The target was the transposon-encoded protein TnpV from Bacillota.

Target sequence, possibly a single domain: MIFHSKQKVNGAPAWEVDTDTQTVRHRNPKTGETERYVFHTDQIRYYLHHIEDKRPDLLQEIVNKGEIYKHLDELDTKVTDAVNRQTDLLMQSSRDYQVAVESGNLNAVGSIGNLLRMQAQRAVYDTMIYLWRDE

Starting minibinder sequence: SGRLSQEEKNLATVLKMMLEEPDGEFEMMRRDYKEFAKKFAERIKKRLEKRLKQLSDPEDRELVKEVIEAAEKALEEIDGD

This is the structural model for those sequences.
Amino acid sequence: MIFHSKQKVNGAPAWEVDTDTQTVRHRNPKTGETERYVFHTDQIRYYLHHIEDKRPDLLQEIVNKGEIYKHLDELDTKVTDAVNRQTDLLMQSSRDYQVAVESGNLNAVGSIGNLLRMQAQRAVYDTMIYLWRDE
Amino acid sequence: SGRLSQEEKNLATVLKMMLEEPDGEFEMMRRDYKEFAKKFAERIKKRLEKRLKQLSDPEDRELVKEVIEAAEKALEEIDGD
């Protein structure tokens, strides 16, 4: 679905987001040229589908304010950083991971590390992506 | 039960980080989307206060209290703006 700003440039919306393609468009008010920003991460796709389903009014407000690119870019960065930090914390507290590293068991390091990252990602997505799951 | 599951511990840790980060995602929401941030923090506080009544382990209780305190501090900052 495409959300358009109320503000226009040369008869077209100044800002828009396509939630199906994770594409933000901005029309430059000085030149009338369109700037296009595509978000390639799954987490932005999941977020856009979730906010569209639960809080389309909030998404429309963000687009109307001309803040949609900044909002998605900051979220993408913050979620990625949170997953990395939480993964590091789980690795530091995991005895199984530490034993694998100390023993030089590279297959176990890889498999346990992947499991811990998946656990970190689930916790981050449940708190930072799926904000309105109970609505 | 009287103990947090590992999943619950992971969620509490991430919530605390989110609510406490000075330039994090919650600060972005509080600054720009105040009503949403308030509802989010109130929901977290209410849910965790209920969970705290069920917990018996001191470490688990302390973690939950820390998240509740982070949510309360976030709510005070919202009301102070």

All structures were modeled, and every effect on binding is a prediction drawn from them rather than a measurement.

## Mutant 1: Y33W

Y33W was predicted to leave binding about the same. In a binder loop, Y33 had rested against target L58 and I62 and hydrogen-bonded to E67. Tryptophan kept the nonpolar contacts and reached target H71, but lost the hydrogen bond. The binder also shifted, with gains and losses along its first helix that may have offset one another. The starting design remained the running best.

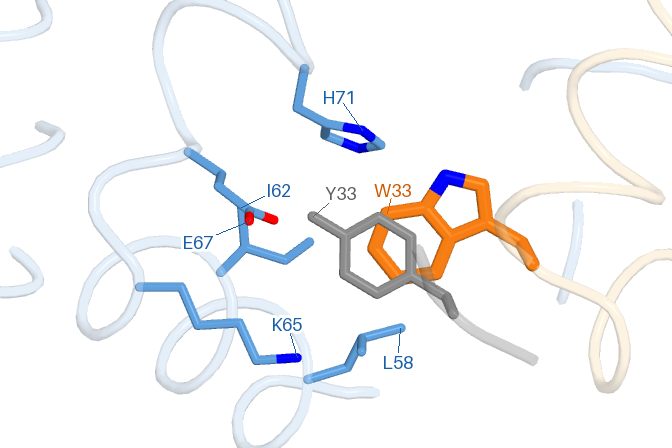
Y33W is shown with target L58, I62, E67 and H71, with the old side chain gray, the new one orange and target residues blue. Dashes in these pictures mark polar contacts in a single prediction; the description keeps to bonds found in a majority of the models.

## Mutant 2: V14K

V14K was predicted to weaken binding. In the binder's first helix, V14 had nestled against target Q86, A123, V124 and T127. The mutant could not be placed reliably on the target, so its contacts were unknown. A long, charged side chain probably suited this largely nonpolar site poorly, and valine was retained.

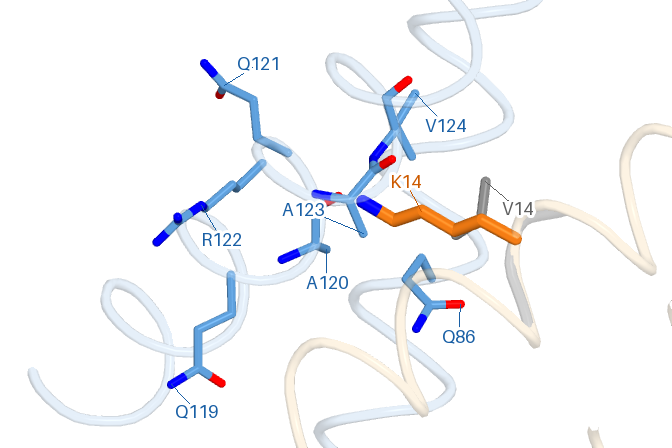
V14K is overlaid on the earlier design's pose, near target Q86, R122, A123 and V124.

## Mutant 3: R43F

Predicted binding was essentially unchanged by R43F. From the binder's third helix, R43 had formed a salt bridge with target E135 and a hydrogen bond to the backbone of L131. Phenylalanine only grazed E135, and the bridge from binder R47 to target D134 also disappeared. These polar links apparently contributed little, perhaps because water competes for such groups. The replacement was not kept.

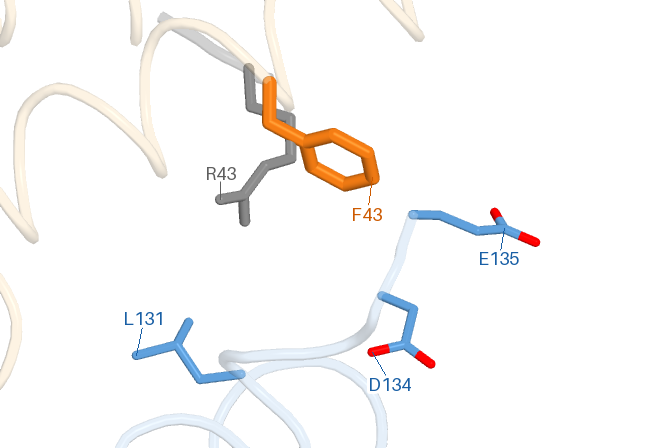
R43F is shown with target L131, D134 and E135.

## Mutant 4: V14Y

Weaker binding was predicted for V14Y. No dependable bound arrangement emerged once tyrosine replaced the valine lying against target Q86, A123, V124 and T127. Tyrosine is uncharged, so the charge of lysine could not explain both results, and size was a plausible common cause. The running best kept V14.

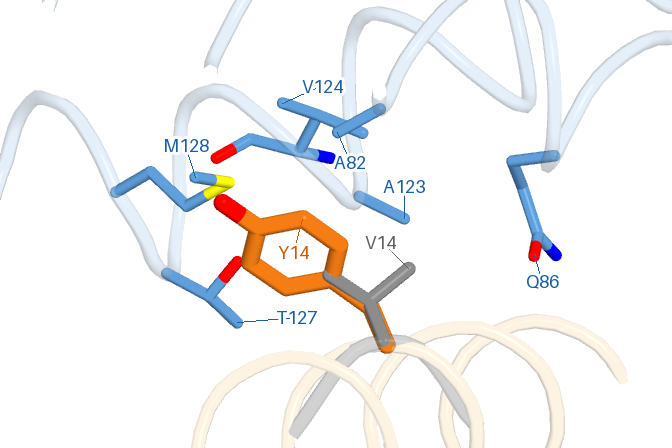
V14Y is superimposed on the earlier design's pose, beside target Q86, A123, V124 and T127.

## Mutant 5: V14W

V14W was predicted to weaken binding and was discarded. Its position on the target was again uncertain. Lysine, tyrosine and tryptophan differ in chemistry but are all larger than valine, suggesting that the space beside target A123, V124 and T127 had little room to spare.

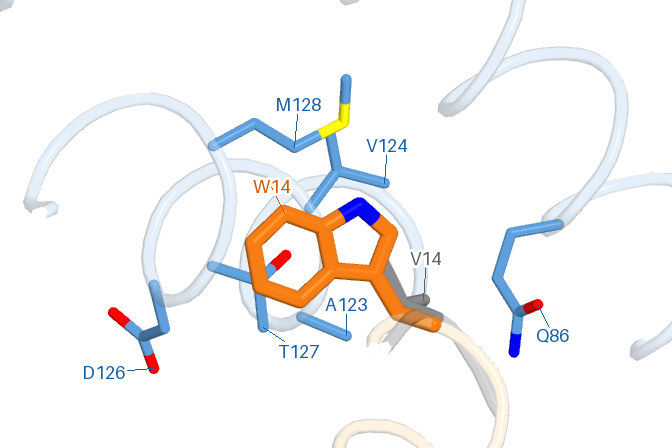
V14W is laid over the earlier design's pose, with target Q86, A123, V124 and T127.

## Mutant 6: D32H

D32H was predicted to strengthen binding and became the running best. In the binder's second helix, D32 had placed a negative charge close to target E67. Histidine instead lay against that glutamate and hydrogen-bonded to it. Binder R31 also no longer sat near the similarly charged target K70. Exchanging repulsion for a hydrogen bond was a likely source of the gain.

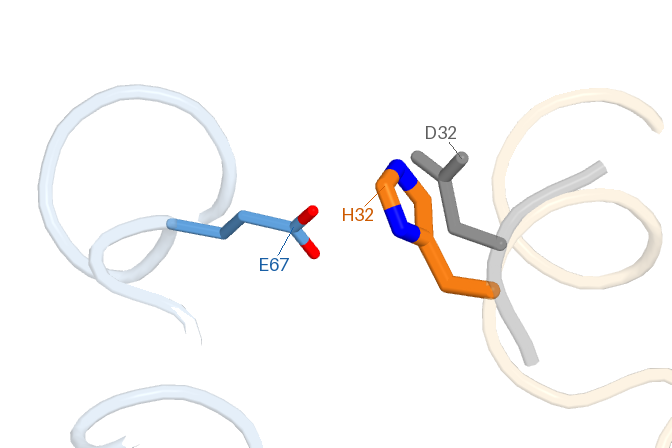
D32H is shown with target E67.

## Mutant 7: Y33F

With H32 in place, Y33F was predicted to strengthen binding greatly. In this background, Y33 had touched target L58 and I62 without its earlier hydrogen bond to E67. Phenylalanine kept those contacts and added target H71 and W132. Nearby, binder M28 met target L75, binder H32 met H71, and binder R31 formed a salt bridge with E74. Removing a hydroxyl that had no partner on the target may have let the ring settle into this hydrophobic pocket and drawn the second helix closer. The mutant became the running best.

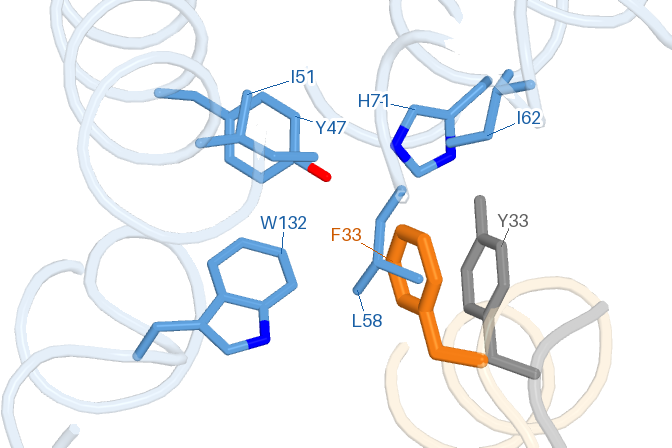
Y33F is shown among target Y47, I51, L58, I62, H71 and W132.

## Mutant 8: E25V

Stronger binding was predicted for E25V, which was carried forward with H32 and F33. In the binder's second helix, E25 had contacted target M128. Valine touched both M128 and K78, and its nonpolar side chain plausibly suited the methionine and the hydrocarbon stem of the lysine better than a carboxylate did. Smaller adjustments may also have helped: binder M28 moved from target E74 to H71, binder F36 reached target E135, and binder E7 was no longer close to the negative charge of target D126.

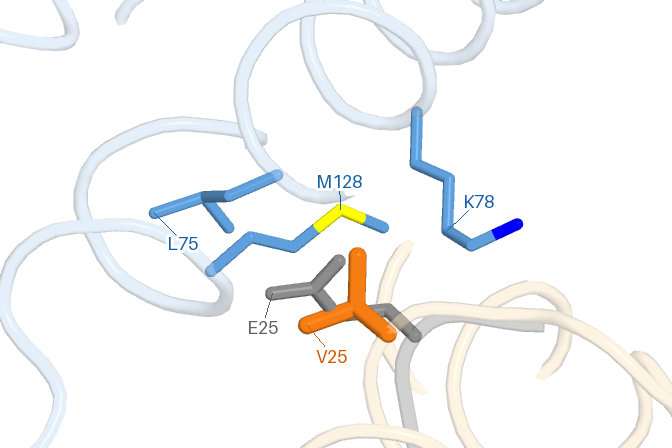
E25V is shown with target L75, K78 and M128.

## Mutant 9: T13S

T13S made no clear difference to predicted binding. In the running best, T13 on the binder's first helix had only brushed target Q86 and L89. Serine formed a hydrogen bond to Q86, but a bond at the margin of an interface may do little more than replace one to water. Threonine was retained.

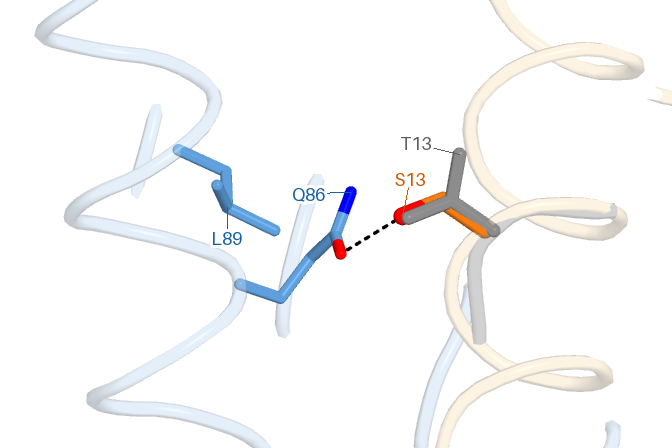
T13S is shown with target Q86 and L89.

## Mutant 10: D23E

Predicted binding held steady with D23E. This binder loop residue hydrogen-bonded to target K78 through its backbone both before and after the replacement, which probably explained why side-chain length mattered little. Binder E21 came near the acidic target D81 without an evident penalty. The running best kept D23.

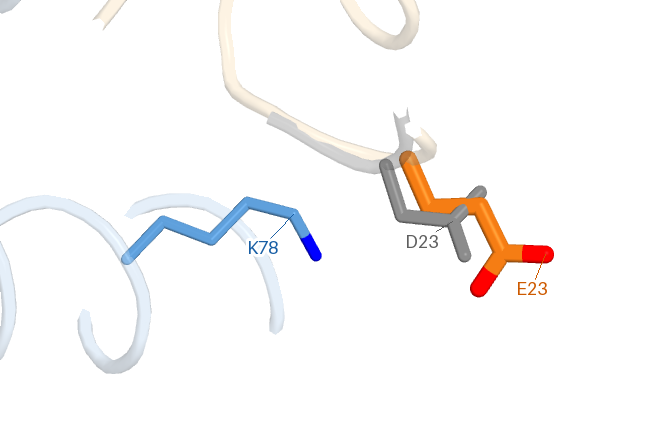
D23E is shown with target K78.

## Mutant 11: F33L

F33L was predicted to weaken binding. Leucine still touched target L58 and W132 but no longer reached I62 or H71. Binder F36 also lost contact with target E135, and binder R43 lost a salt bridge with D134. Although hydrophobic, leucine appeared too small to span the pocket as the ring had, and F33 stayed.

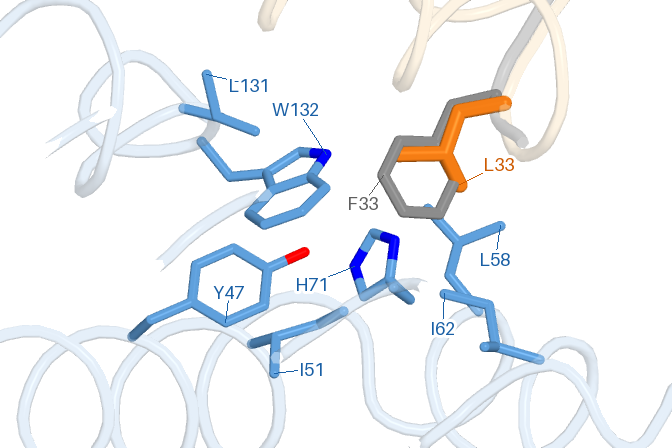
F33L is shown in the pocket of target L58, I62, H71 and W132.

## Mutant 12: L15M

For L15M, the prediction was little change in binding. L15, in the binder's first helix, had leaned on target T127, whereas methionine made only slight contact with it. This position seemed to tolerate a looser fit from another nonpolar residue. The replacement was not adopted.

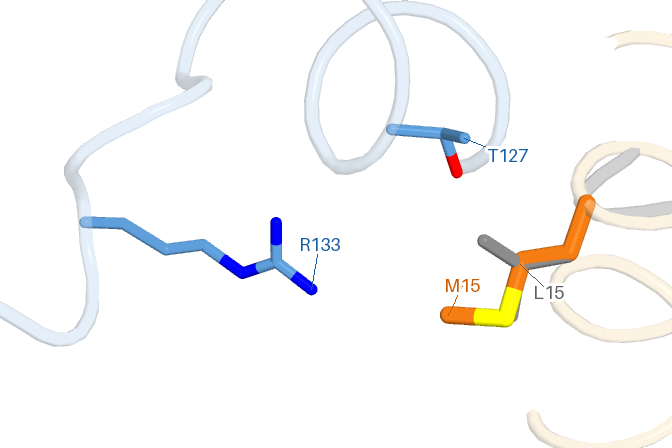
L15M is shown with target T127 and R133.

## Mutant 13: F33W

F33W was predicted to bind about as well as the running best. Tryptophan preserved the contacts with target L58, I62, H71 and W132, extended to I51 and hydrogen-bonded to the backbone of L58. In exchange, binder H32, F36 and R43 lost their interactions with target H71, E135 and D134, respectively. The pocket seemed able to accept a larger ring at some cost to its neighbors. Tryptophan had now matched tyrosine in the starting design and phenylalanine here, so its effect probably depended on the surrounding residues and pose. F33 was retained.

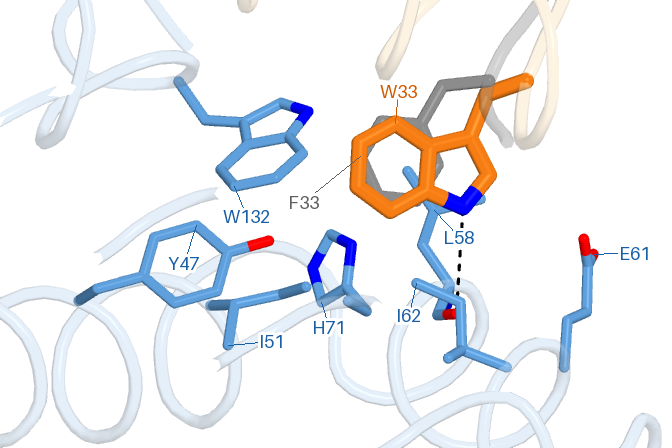
F33W is shown with target I51, L58, I62, H71 and W132.

## Mutant 14: F33I

A loss of binding strength was predicted for F33I, and it was set aside. Isoleucine contacted only target L58, giving up I62, H71 and W132. Binder H32 exchanged its packing against target H71 for a hydrogen bond, which evidently did not compensate. Together with F33L, this suggested that the pocket needed the reach and flat surface of an aromatic ring.

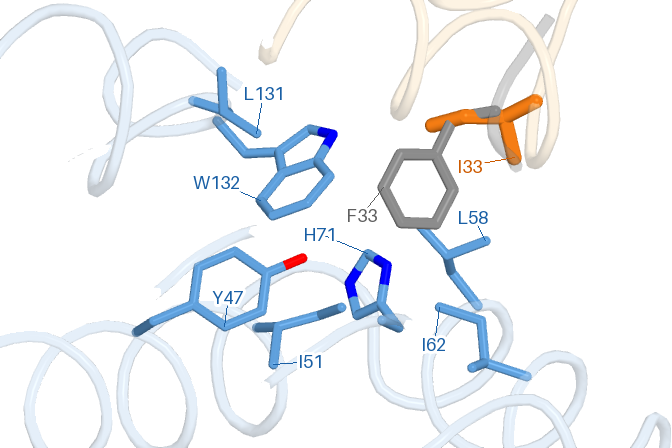
F33I is shown with target L58, I62, H71 and W132.

## Mutant 15: L11A

L11A had no appreciable effect on predicted binding. L11, in the binder's first helix, had rested on target A123, and alanine scarcely reached it. That contact therefore appeared dispensable, in contrast to the sensitivity of nearby binder V14 to replacement. The running best was unchanged.

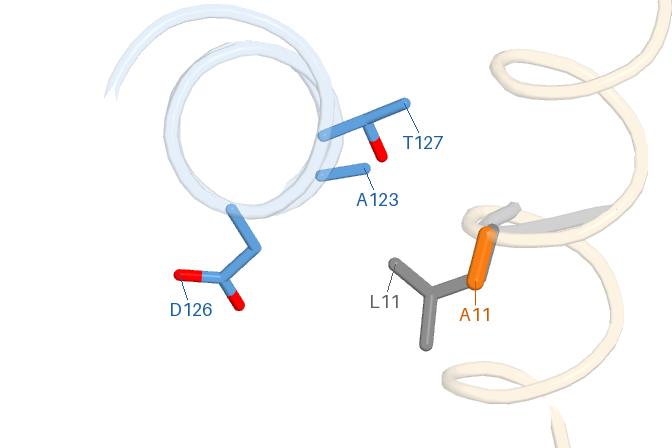
L11A is shown with target A123, D126 and T127.

## Mutant 16: F36D

Binding was predicted to stay roughly level with F36D. In the binder's third helix, F36 had lain against target L131, W132 and E135. Aspartate gave up that packing and approached the negative charge of E135, but gained a salt bridge with target R55 and a hydrogen bond to W132. Other contacts loosened, including the hydrogen bond from binder H32 to target E67. The new polar interactions may have balanced these losses. F36 was kept.

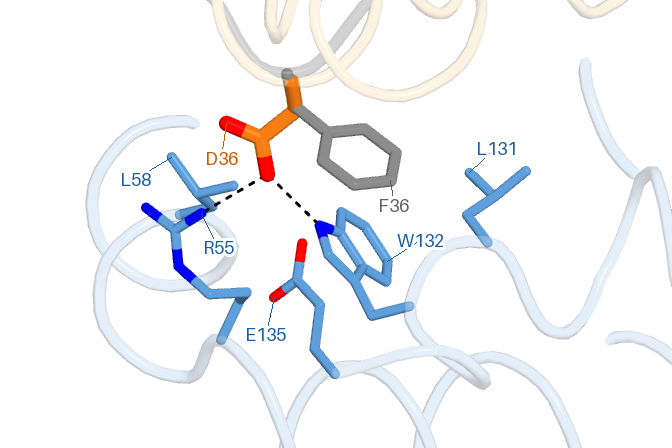
F36D is shown with target R55, L131, W132 and E135.

## Mutant 17: M28I

M28I was predicted neither to strengthen nor to weaken binding appreciably. In the binder's second helix, M28 had contacted target H71 and L75. Isoleucine touched E74 instead, while binder H32 gained a hydrogen bond to target H71. The surface appeared to accommodate either nonpolar side chain, and methionine was retained.

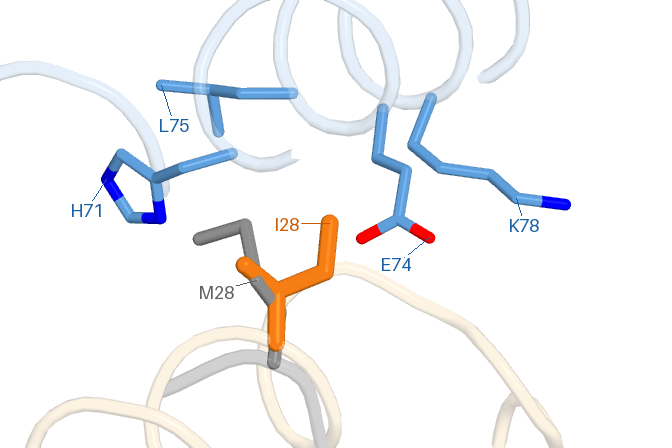
M28I is shown with target H71, E74, L75 and K78.

## Final design

The best design overall was mutant 8, which combined E25V+D32H+Y33F. It was predicted to bind far more strongly than the starting design, and its interface was modeled with confidence.

Final minibinder sequence: SGRLSQEEKNLATVLKMMLEEPDGVFEMMRRHFKEFAKKFAERIKKRLEKRLKQLSDPEDRELVKEVIEAAEKALEEIDGD

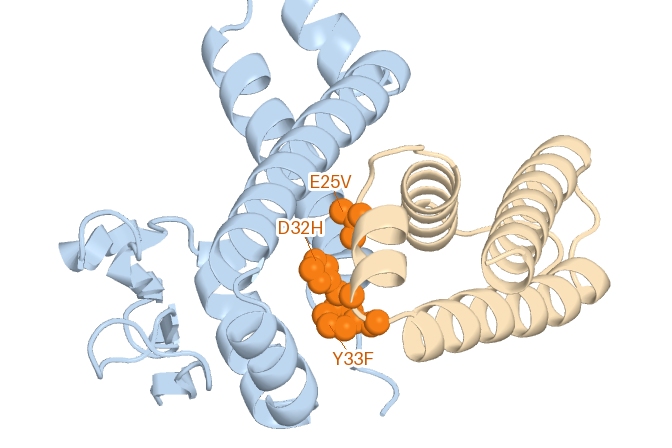
The final complex is shown with the target pale blue, the binder pale orange and the side chains introduced by E25V+D32H+Y33F as orange spheres.

## What the predictions favored

The predictions pointed to binder positions 33 and 14 as the main anchors. Position 33 favored an aromatic ring in the pocket formed by target L58, I62, H71 and W132. Phenylalanine did much better than tyrosine once H32 was present, tryptophan was comparable in the final background, and leucine and isoleucine fell short. Position 14 favored compact valine against target Q86, A123, V124 and T127, although nothing smaller was tried.

Between these anchors, the predictions favored a small nonpolar residue at binder position 25, against target K78 and M128, and histidine at position 32, as a hydrogen-bond partner for target E67. The individual replacements at binder positions 11, 13, 15, 23, 28, 36 and 43 made little predicted difference, even when they added or removed a hydrogen bond or salt bridge. The features to avoid, according to the models, were a long or bulky side chain at position 14, a smaller aliphatic one at 33, and acidic residues at 25 and 32.